# Fitting a nanobody to a putative pterin-4-alpha-carbinolamine dehydratase

The surface covered by this nanobody comprised the target's amino terminus, a short helix and loop, and a following helix rich in acidic residues, with a leucine from much later in the chain lying alongside. The target was a putative pterin-4-alpha-carbinolamine dehydratase from Neisseriaceae.

Target sequence: MKLTELECRAGAPRLGAVELDDLLDALPEWALDGDAITREYRFADYYRTIAFVNALAWIAHQADHHPDLSVHYNRVVVRFGTHDAGGVTLNDLICAARCDALLEHAA

Starting nanobody: QVQLQESGGGLVQAGGSLRLSCAASGNIRDFKVMGWYRQAPGKEREFVAAILSSRVEYYADSVKGRFTISRDNAKNTVYLQMNSLKPEDTAVYYCASLDGKYWGQGTQVTVSS

Folding the sequences together gives this model.
Amino acid sequence: MKLTELECRAGAPRLGAVELDDLLDALPEWALDGDAITREYRFADYYRTIAFVNALAWIAHQADHHPDLSVHYNRVVVRFGTHDAGGVTLNDLICAARCDALLEHAA
Amino acid sequence: QVQLQESGGGLVQAGGSLRLSCAASGNIRDFKVMGWYRQAPGKEREFVAAILSSRVEYYADSVKGRFTISRDNAKNTVYLQMNSLKPEDTAVYYCASLDGKYWGQGTQVTVSS
Repeated sequence: MKLTELECRAGAPRLGAVELDDLLDALPEWALDGDAITREYRFADYYRTIAFVNALAWIAHQADHHPDLSVHYNRVVVRFGTHDAGGVTLNDLICAARCDALLEHAA
Repeated sequence: QVQLQESGGGLVQAGGSLRLSCAASGNIRDFKVMGWYRQAPGKEREFVAAILSSRVEYYADSVKGRFTISRDNAKNTVYLQMNSLKPEDTAVYYCASLDGKYWGQGTQVTVSS
């Protein structure tokens, strides 16, 4: 079972600290930052950076679960958290894994 | 290393119920997420349900309200209670862990109309 294969749920509860730490082993490029997880993606130029953002927007739209983004000419910082749960939920990890999977198609 | 074995499949009429079991031969506490997939002939495998070690439940939209996942960590077992079964639920059901490589035999569920 891969995180990318799970379906997000409404009303997902906040993950406990031990469970979250264990699950983040599957997302080695992501880090806990307060009530969220973050990753910085880097690209060769602005065109590739924006292409990734557009692909990510589709993932967020399908999941009905949206990150905060900081977009620069050659990088994007992606931040997933679940406001209603007061922290990180499995929905955040599912969406993070789907964003990472976009890089496999660019190979 | 954990090995997973599914059981409890069979033939049932539409509207009926089945309970699947997934017995682990190792320490199930090493698995953060346990769950079920299904695969019908000629189709890609489909996520059905997952349960976290905290017992938080996740379901595919197609089974919500009809299926219930549970786990018994003392018995190293995960269960899938399937109610109100439909012909489209017909598939081989596989138990899996997060990022696990177990592709076991699965258990056949056949729902006749």

All structures and binding effects described here were predicted by computation, not measured in a laboratory. Numbering runs sequentially along each chain, without an antibody scheme. Among the residues discussed, positions 1–27 and 90–94 belong to the target, and positions 29–61 and 97–100 to the binder.

Initially, the binder's first binding loop, CDR1, lay against the acidic helix, CDR2 reached target Arg9, Glu19 and Leu90, and CDR3 joined framework residues around the amino terminus. Each mutant was built from the best design so far, called the parent.

## 1. K32R/S54G

Binder Lys32 rested against target Asp22 and Leu23, while Ser54 hydrogen-bonded to Glu19. Placed in the parent, K32R/S54G shifted predicted binding very unfavorably. No reliable pose emerged. Glycine may have loosened CDR2, although the two mutations were not separated.

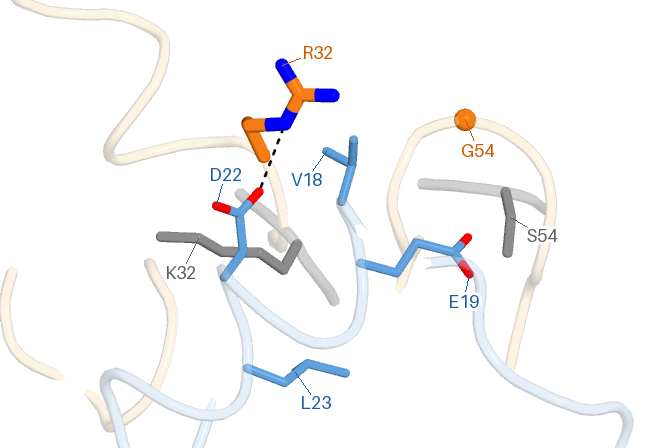
K32R/S54G near target Glu19, Asp22 and Leu23, with old side chains gray, new ones orange and target residues blue. Throughout, dashed lines are the polar contacts of just the one model drawn; some don't hold up in repeat predictions, and the text doesn't count them.

## 2. M34D/V56T/L98F

Binder Met34 grazed target Met1, Val56 touched Pro13, and Leu98 lay against Met1, Lys2 and Leu3. The M34D/V56T/L98F mutant was predicted to perform far worse than the parent. It could not be placed confidently, perhaps partly because aspartate brought a charge near the nonpolar Met1 side chain.

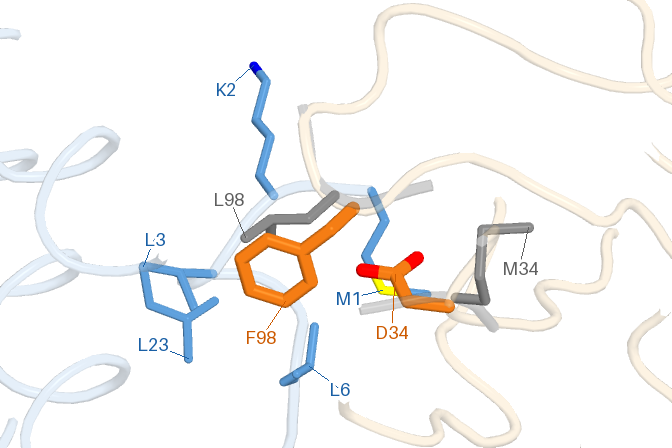
L98F and M34D overlaid on the parent's pose, near target Met1, Lys2 and Leu3.

## 3. V33M/Y58H

Binder Val33 brushed target Met1 and Leu23. Tyr58 contacted Cys8, Arg9, Leu90 and Ile94 and hydrogen-bonded to Asn91. V33M/Y58H was expected to weaken binding.

Met33 reached Met1 and Leu6, while His58 touched Leu6 and Leu90 and bonded to the Glu7 backbone. The smaller ring no longer reached Asn91 or Ile94, which may have outweighed the added packing.

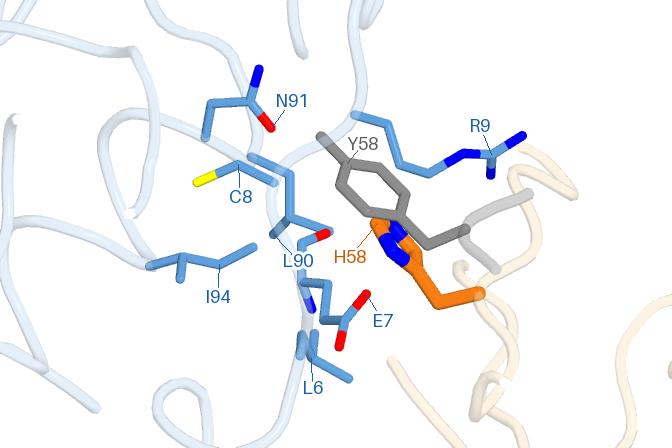
Y58H among target Leu6, Glu7, Leu90 and Asn91.

## 4. E57M/Y58L

The backbone of binder Glu57 hydrogen-bonded to target Arg9, which Tyr58 also touched. With E57M/Y58L engineered in, the nanobody was predicted to be a much looser partner. No convincing complex formed in the model. Leucine may have been a poor substitute for tyrosine's flat ring and hydroxyl.

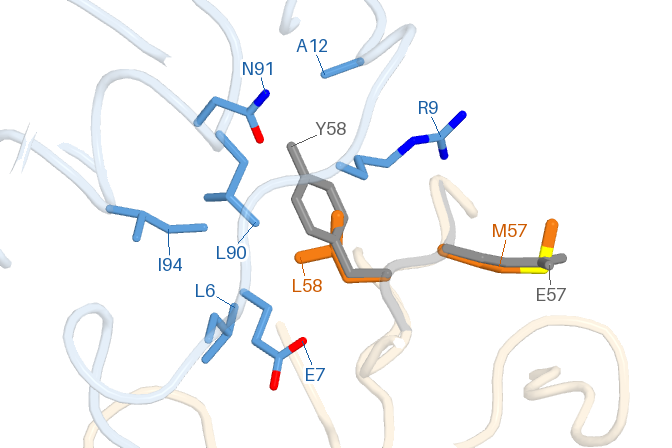
E57M/Y58L overlaid on the parent's pose, near target Arg9, Leu90 and Asn91.

## 5. K32D/A50L/Y58F

Binder Lys32 lay beside target Asp22, Ala50 touched Met1 and Leu6, and Tyr58 bonded to Asn91. K32D/A50L/Y58F moved computed binding sharply downward. The pose was uncertain. Possible causes included repulsion between Asp32 and the acidic helix, crowding by Leu50 and the missing hydroxyl.

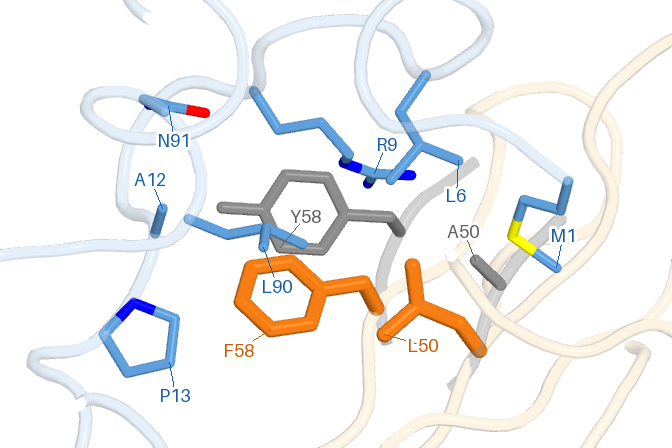
Y58F and A50L near target Met1, Leu6, Leu90 and Asn91.

## 6. D30H/V33L/L98H

Binder Asp30 had no persistent contact, Val33 only brushed the target, and Leu98 covered its first residues. The D30H/V33L/L98H mutant was predicted to outperform the parent and replaced it.

Leu33 packed against target Met1, and His98 touched Leu23 and hydrogen-bonded to the Asp22 backbone. His30 made no lasting contact, but neighboring binder Arg29 gained salt bridges to Asp22 and Asp25. Removing an adjacent negative charge may have freed that arginine, although no single mutation could be credited.

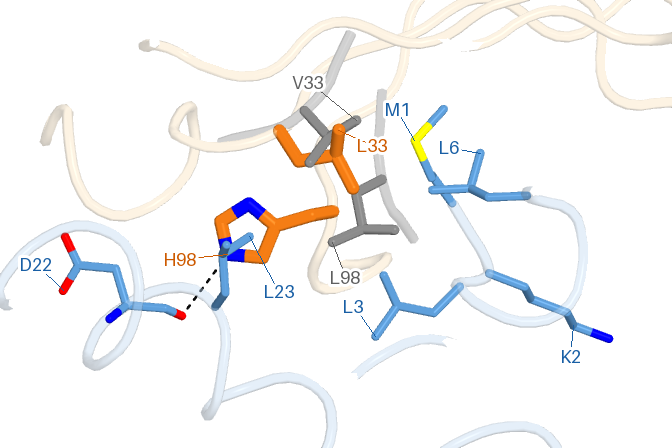
L98H and V33L near target Met1, Asp22 and Leu23.

## 7. K32R/V56I

In the new parent, Lys32 touched target Glu19, Asp22 and Leu23 and formed a salt bridge with Asp22. Val56 contacted Arg9 and Pro13. K32R/V56I was expected to improve binding, and both mutations were carried forward.

Arg32 and Ile56 kept the same partners. Binder Asp99 gained contact with target Asp25, while Tyr37 and Ser54 lost hydrogen bonds, so the contacts did not explain the gain. Acceptance of Arg32 here suggested that S54G had been the liability in mutant 1.

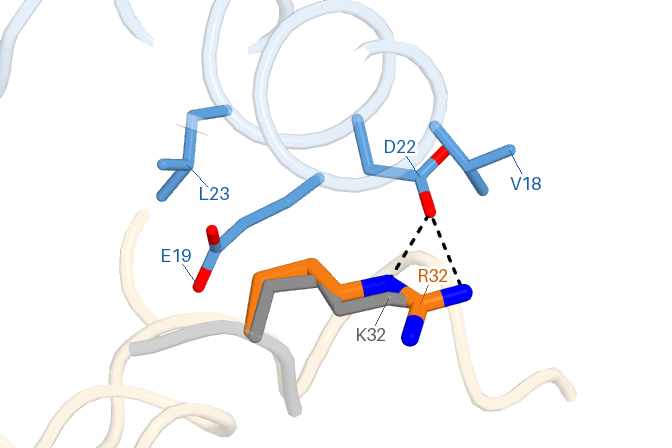
K32R beside target Glu19, Asp22 and Leu23.

## 8. R29Y/M34W/D99Y

Binder Arg29 paired with target Asp22 and Asp25, Met34 grazed Met1, and Asp99 sat against the like-charged Asp25. R29Y/M34W/D99Y gave the target a far looser predicted partner. No dependable pose was found. Losing the arginine's salt bridges, or accommodating tryptophan, may have cost more than relieving the repulsion gained.

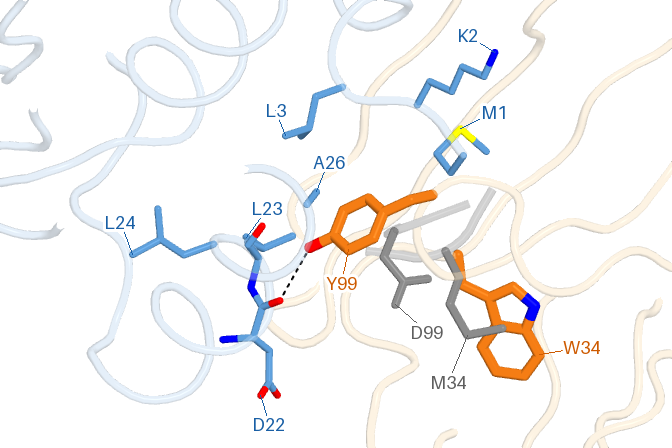
D99Y and M34W near target Met1, Leu23 and Ala26.

## 9. H98Y/D99S/G100N

Binder His98 contacted target Asp22 and Leu23, Asp99 faced Asp25, and Gly100 scarcely reached Met1. In the parent, H98Y/D99S/G100N shifted predicted binding favorably, and this mutant became the parent.

Tyr98 packed against Leu3, Leu23 and Ala26 and hydrogen-bonded to the Leu23 backbone. Ser99 and Asn100 both bonded to the Met1 backbone, and Asn100 also lay against Met1 and Lys2. Together, the mutations probably filled a nonpolar patch, removed a charge repulsion and secured the target's amino terminus.

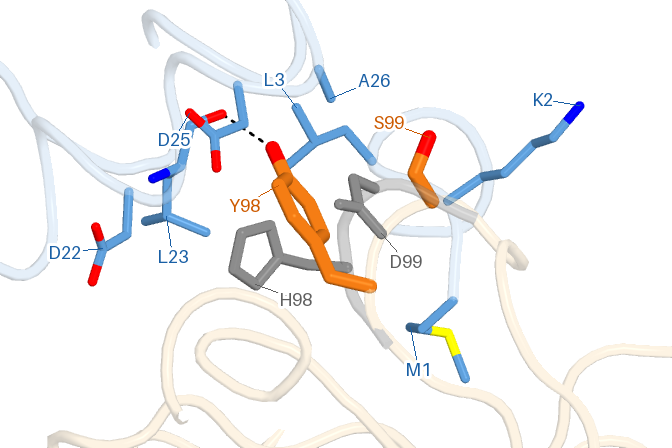
H98Y and D99S near target Met1, Leu3, Leu23 and Asp25.

## 10. A50Y/S97A/Y98L

Binder Ala50 touched target Met1, Ser97 paired with its backbone, and Tyr98 spanned Leu3, Leu23 and Ala26. In the model, A50Y/S97A/Y98L performed far worse than the parent.

Ala97 preserved the backbone bond and Tyr50 added Leu6 and Leu90, but Leu98 lost Leu23, and binder Tyr37 lost its bond to Lys2. The bulky Tyr50 may have gained contacts by displacing its neighbors.

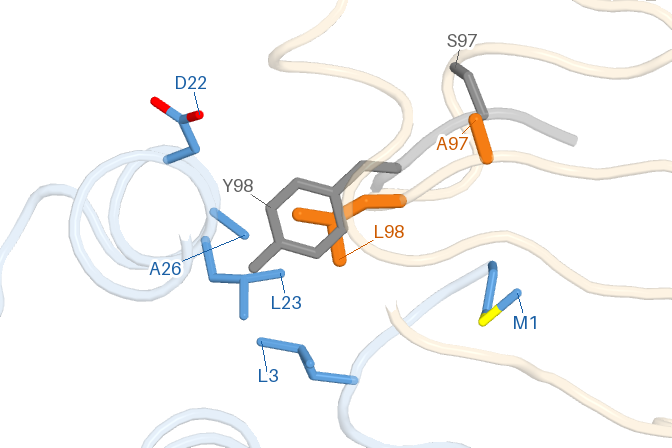
Y98L and S97A near target Met1, Leu3, Leu23 and Ala26.

## 11. L52D/Y58T/S99G

Binder Leu52 bridged target Leu23 and Leu90, Tyr58 now lay against Leu6, Arg9 and Leu90, and Ser99 bonded to Met1. L52D/Y58T/S99G was expected to weaken binding greatly. The mutant had no credible pose, plausibly because aspartate and threonine were too short and polar to cover the target's leucines.

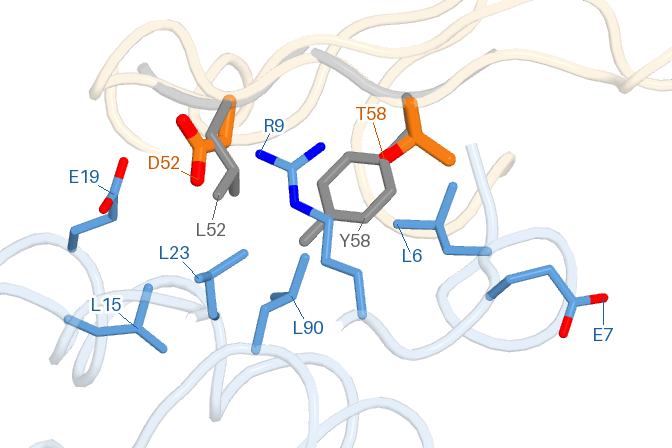
L52D and Y58T overlaid on the parent's pose, near target Leu6, Leu23 and Leu90.

## 12. L33M/N100R

Binder Leu33 touched target Met1 and Leu6, while Asn100 held Met1 and Lys2. Carrying L33M/N100R, the nanobody was modelled as a much looser partner.

Met33 retained only Leu6, Arg100 merely skimmed Met1, and binder Ser99 lost its backbone bond. The longer side chains apparently disturbed the close fit around Met1.

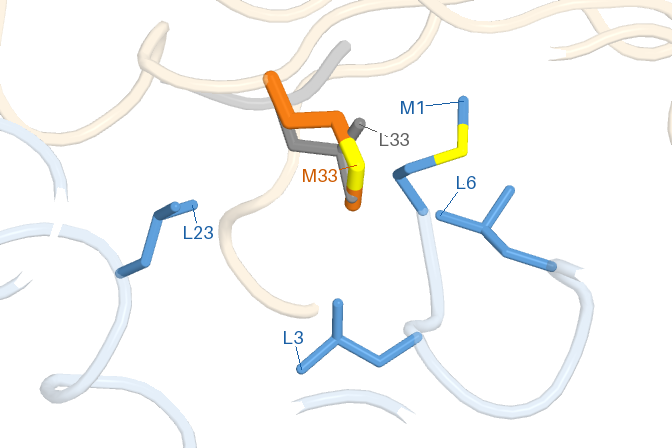
L33M near target Met1, Leu3 and Leu6.

## 13. L52F/E57I/Y58M

Binder Leu52 and Tyr58 shared target Leu90, and the Glu57 backbone bonded to Arg9. Introducing L52F/E57I/Y58M shifted predicted binding strongly for the worse. No pose could be trusted. All the replacements were hydrophobic, suggesting that nonpolar character alone did not satisfy this surface.

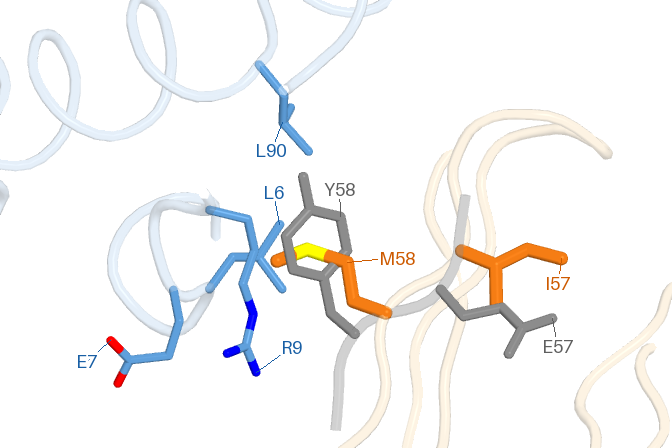
Y58M and E57I near target Leu6, Arg9 and Leu90.

## 14. S53R/Y58F/N100I

Binder Ser53 hydrogen-bonded to target Glu19, Tyr58 covered Leu6, Arg9 and Leu90, and Asn100 bonded to Met1. The S53R/Y58F/N100I mutant fell far below the parent in predicted binding.

Phe58 kept the ring's contacts, but Arg53 hardly reached Glu19 despite its opposite charge, and Ile100 had no stable contact. Lost hydrogen bonds at positions 53 and 100 were the likelier cause.

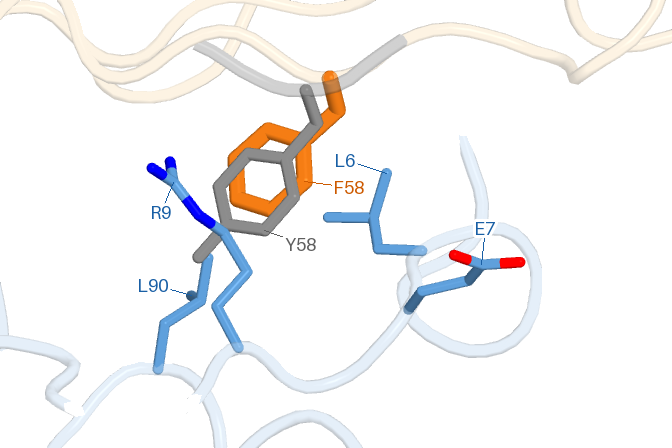
Y58F against target Leu6, Arg9 and Leu90.

## 15. R32K/Y98R/S99W

Binder Arg32 paired with target Asp22, Tyr98 occupied the patch around Leu23, and Ser99 bonded to Met1. R32K/Y98R/S99W was expected to weaken binding severely. Its placement was unresolved. Because lysine had served at position 32 earlier, suspicion fell on charged Arg98 and bulky Trp99.

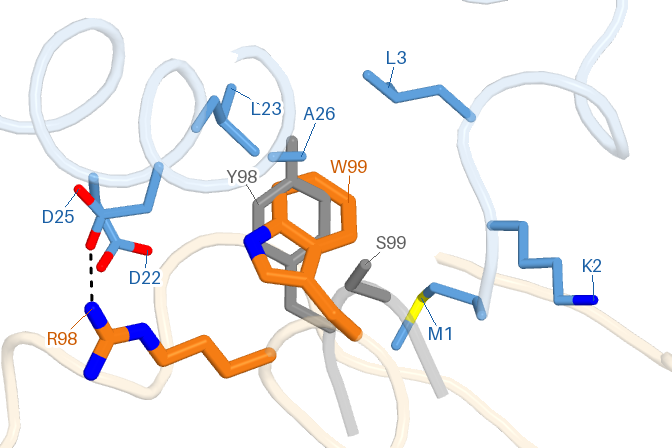
Y98R and S99W near target Met1, Leu3, Leu23 and Asp25.

## 16. Y98V/S99W

Binder Tyr98 reached target Leu3, Leu23 and Ala26, next to the bond between Ser99 and Met1. With Y98V/S99W, the target was predicted to find the nanobody a far looser partner.

Trp99 kept the backbone bond and added Asp25 and Ala26, but Val98 only grazed Met1 and Ala26. Valine was probably too short to fill the tyrosine's place.

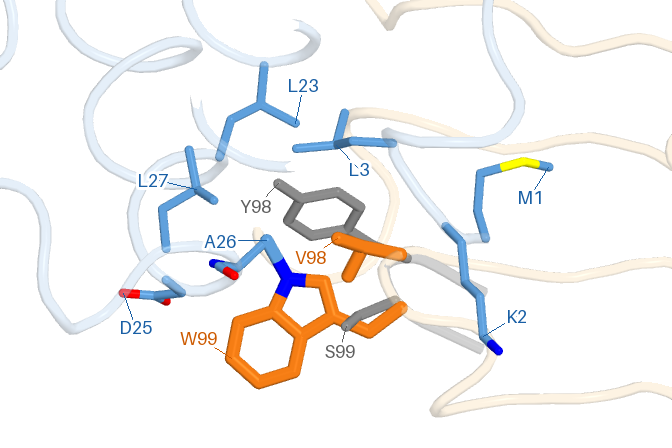
Y98V/S99W near target Met1, Leu23, Asp25 and Ala26.

## 17. S97R/Y98W

Binder Ser97 and Tyr98 hydrogen-bonded to the backbones of target Met1 and Leu23, respectively. S97R/Y98W produced a large unfavorable shift in computed binding. No well-defined complex resulted. Both side chains grew and may have crowded the target's amino terminus.

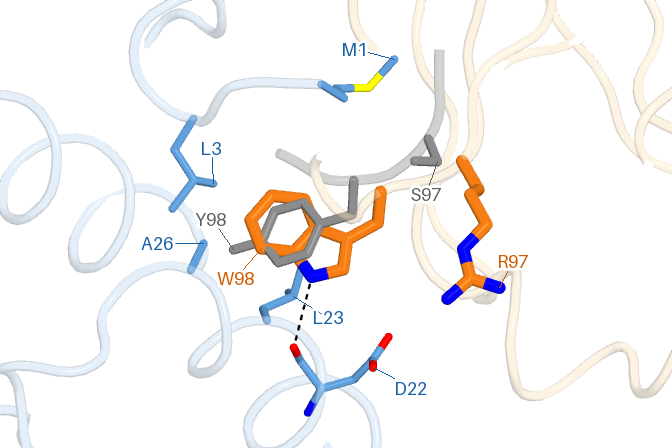
S97R/Y98W near target Met1, Leu3 and Leu23.

## 18. Y98K/S99L/N100Y

Binder Tyr98 rested on the nonpolar patch, while Ser99 and Asn100 held target Met1. The Y98K/S99L/N100Y mutant was predicted to bind far less well than the parent.

Lys98 brushed Met1 and Leu23, Leu99 touched Ala26, and Tyr100 found no steady partner. The disappearance of hydrogen bonds from all these positions probably contributed.

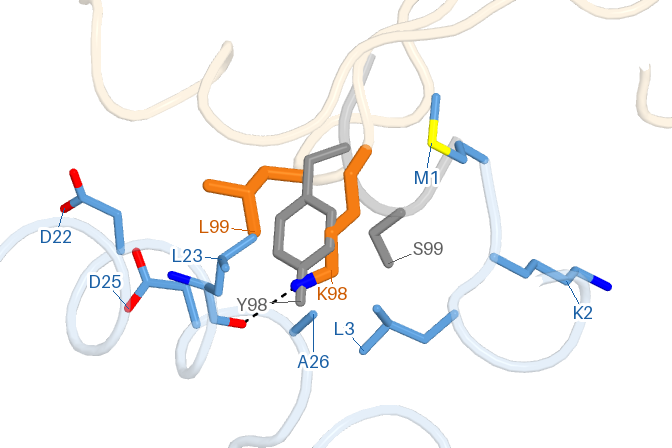
Y98K and S99L near target Met1, Leu23 and Ala26.

## 19. R32Y/N100S

Binder Arg32 formed a salt bridge with target Asp22, and Asn100 contacted Met1 and Lys2. R32Y/N100S was expected to weaken binding greatly.

Tyr32 still touched Glu19 and Leu23 but lost Asp22, and Ser100 made no lasting contact. A new salt bridge from binder Arg29 to target Asp21 apparently could not compensate.

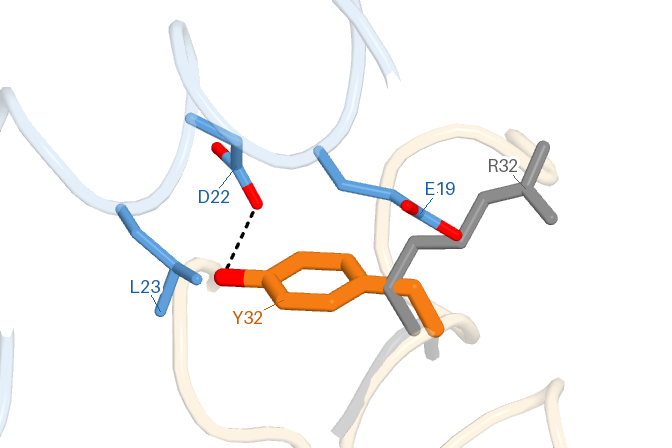
R32Y beside target Glu19, Asp22 and Leu23, with the parent overlaid on the mutant's pose.

## The final design and the target's preferences

Mutant 9 was the best design overall, with a confidently modelled interface and far better predicted binding than the starting nanobody. It carried D30H/K32R/V33L/V56I/L98Y/D99S/G100N.

Final nanobody: QVQLQESGGGLVQAGGSLRLSCAASGNIRHFRLMGWYRQAPGKEREFVAAILSSRIEYYADSVKGRFTISRDNAKNTVYLQMNSLKPEDTAVYYCASYSNKYWGQGTQVTVSS

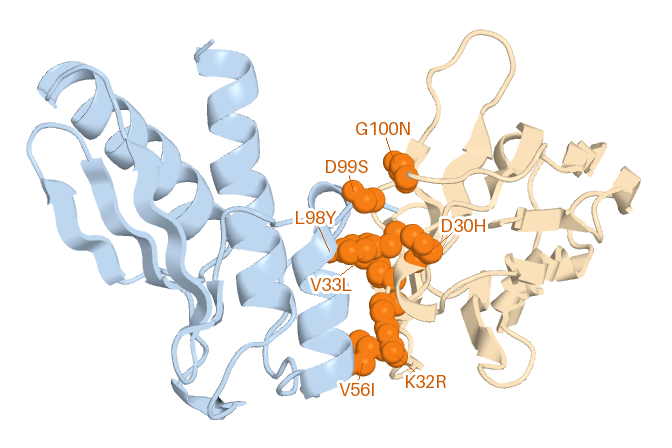
The final complex, with the target pale blue, the binder pale orange and side chains that differ from the start as orange spheres.

Because mutations always came in groups, preferences at single positions remained inferences. Around target Met1, the predictions favored a close enclosure: nonpolar Leu33, aromatic Tyr37 and Phe47, and small Ala50, with backbone hydrogen bonds from Ser97 and Ser99 and an amide at position 100. Position 98 was best served by tyrosine, which combined packing against target Leu3, Leu23 and Ala26 with a hydrogen bond.

Along the acidic helix, the predictions favored positive side chains at binder positions 29 and 32, facing Asp22 and Asp25, and serines at 53 and 54, both bonded to Glu19 in the final model. Binder Leu52 and Tyr58 covered target Leu90, and Ile56 rested on Pro13.

The predictions disfavored designs with acidic side chains facing the acidic helix or the nonpolar patches, extra bulk at positions 50 or 97, or glycine at 54. Every mutant that replaced Tyr58, or replaced Tyr98 or Asn100 once they were present, was predicted to bind less well than its parent.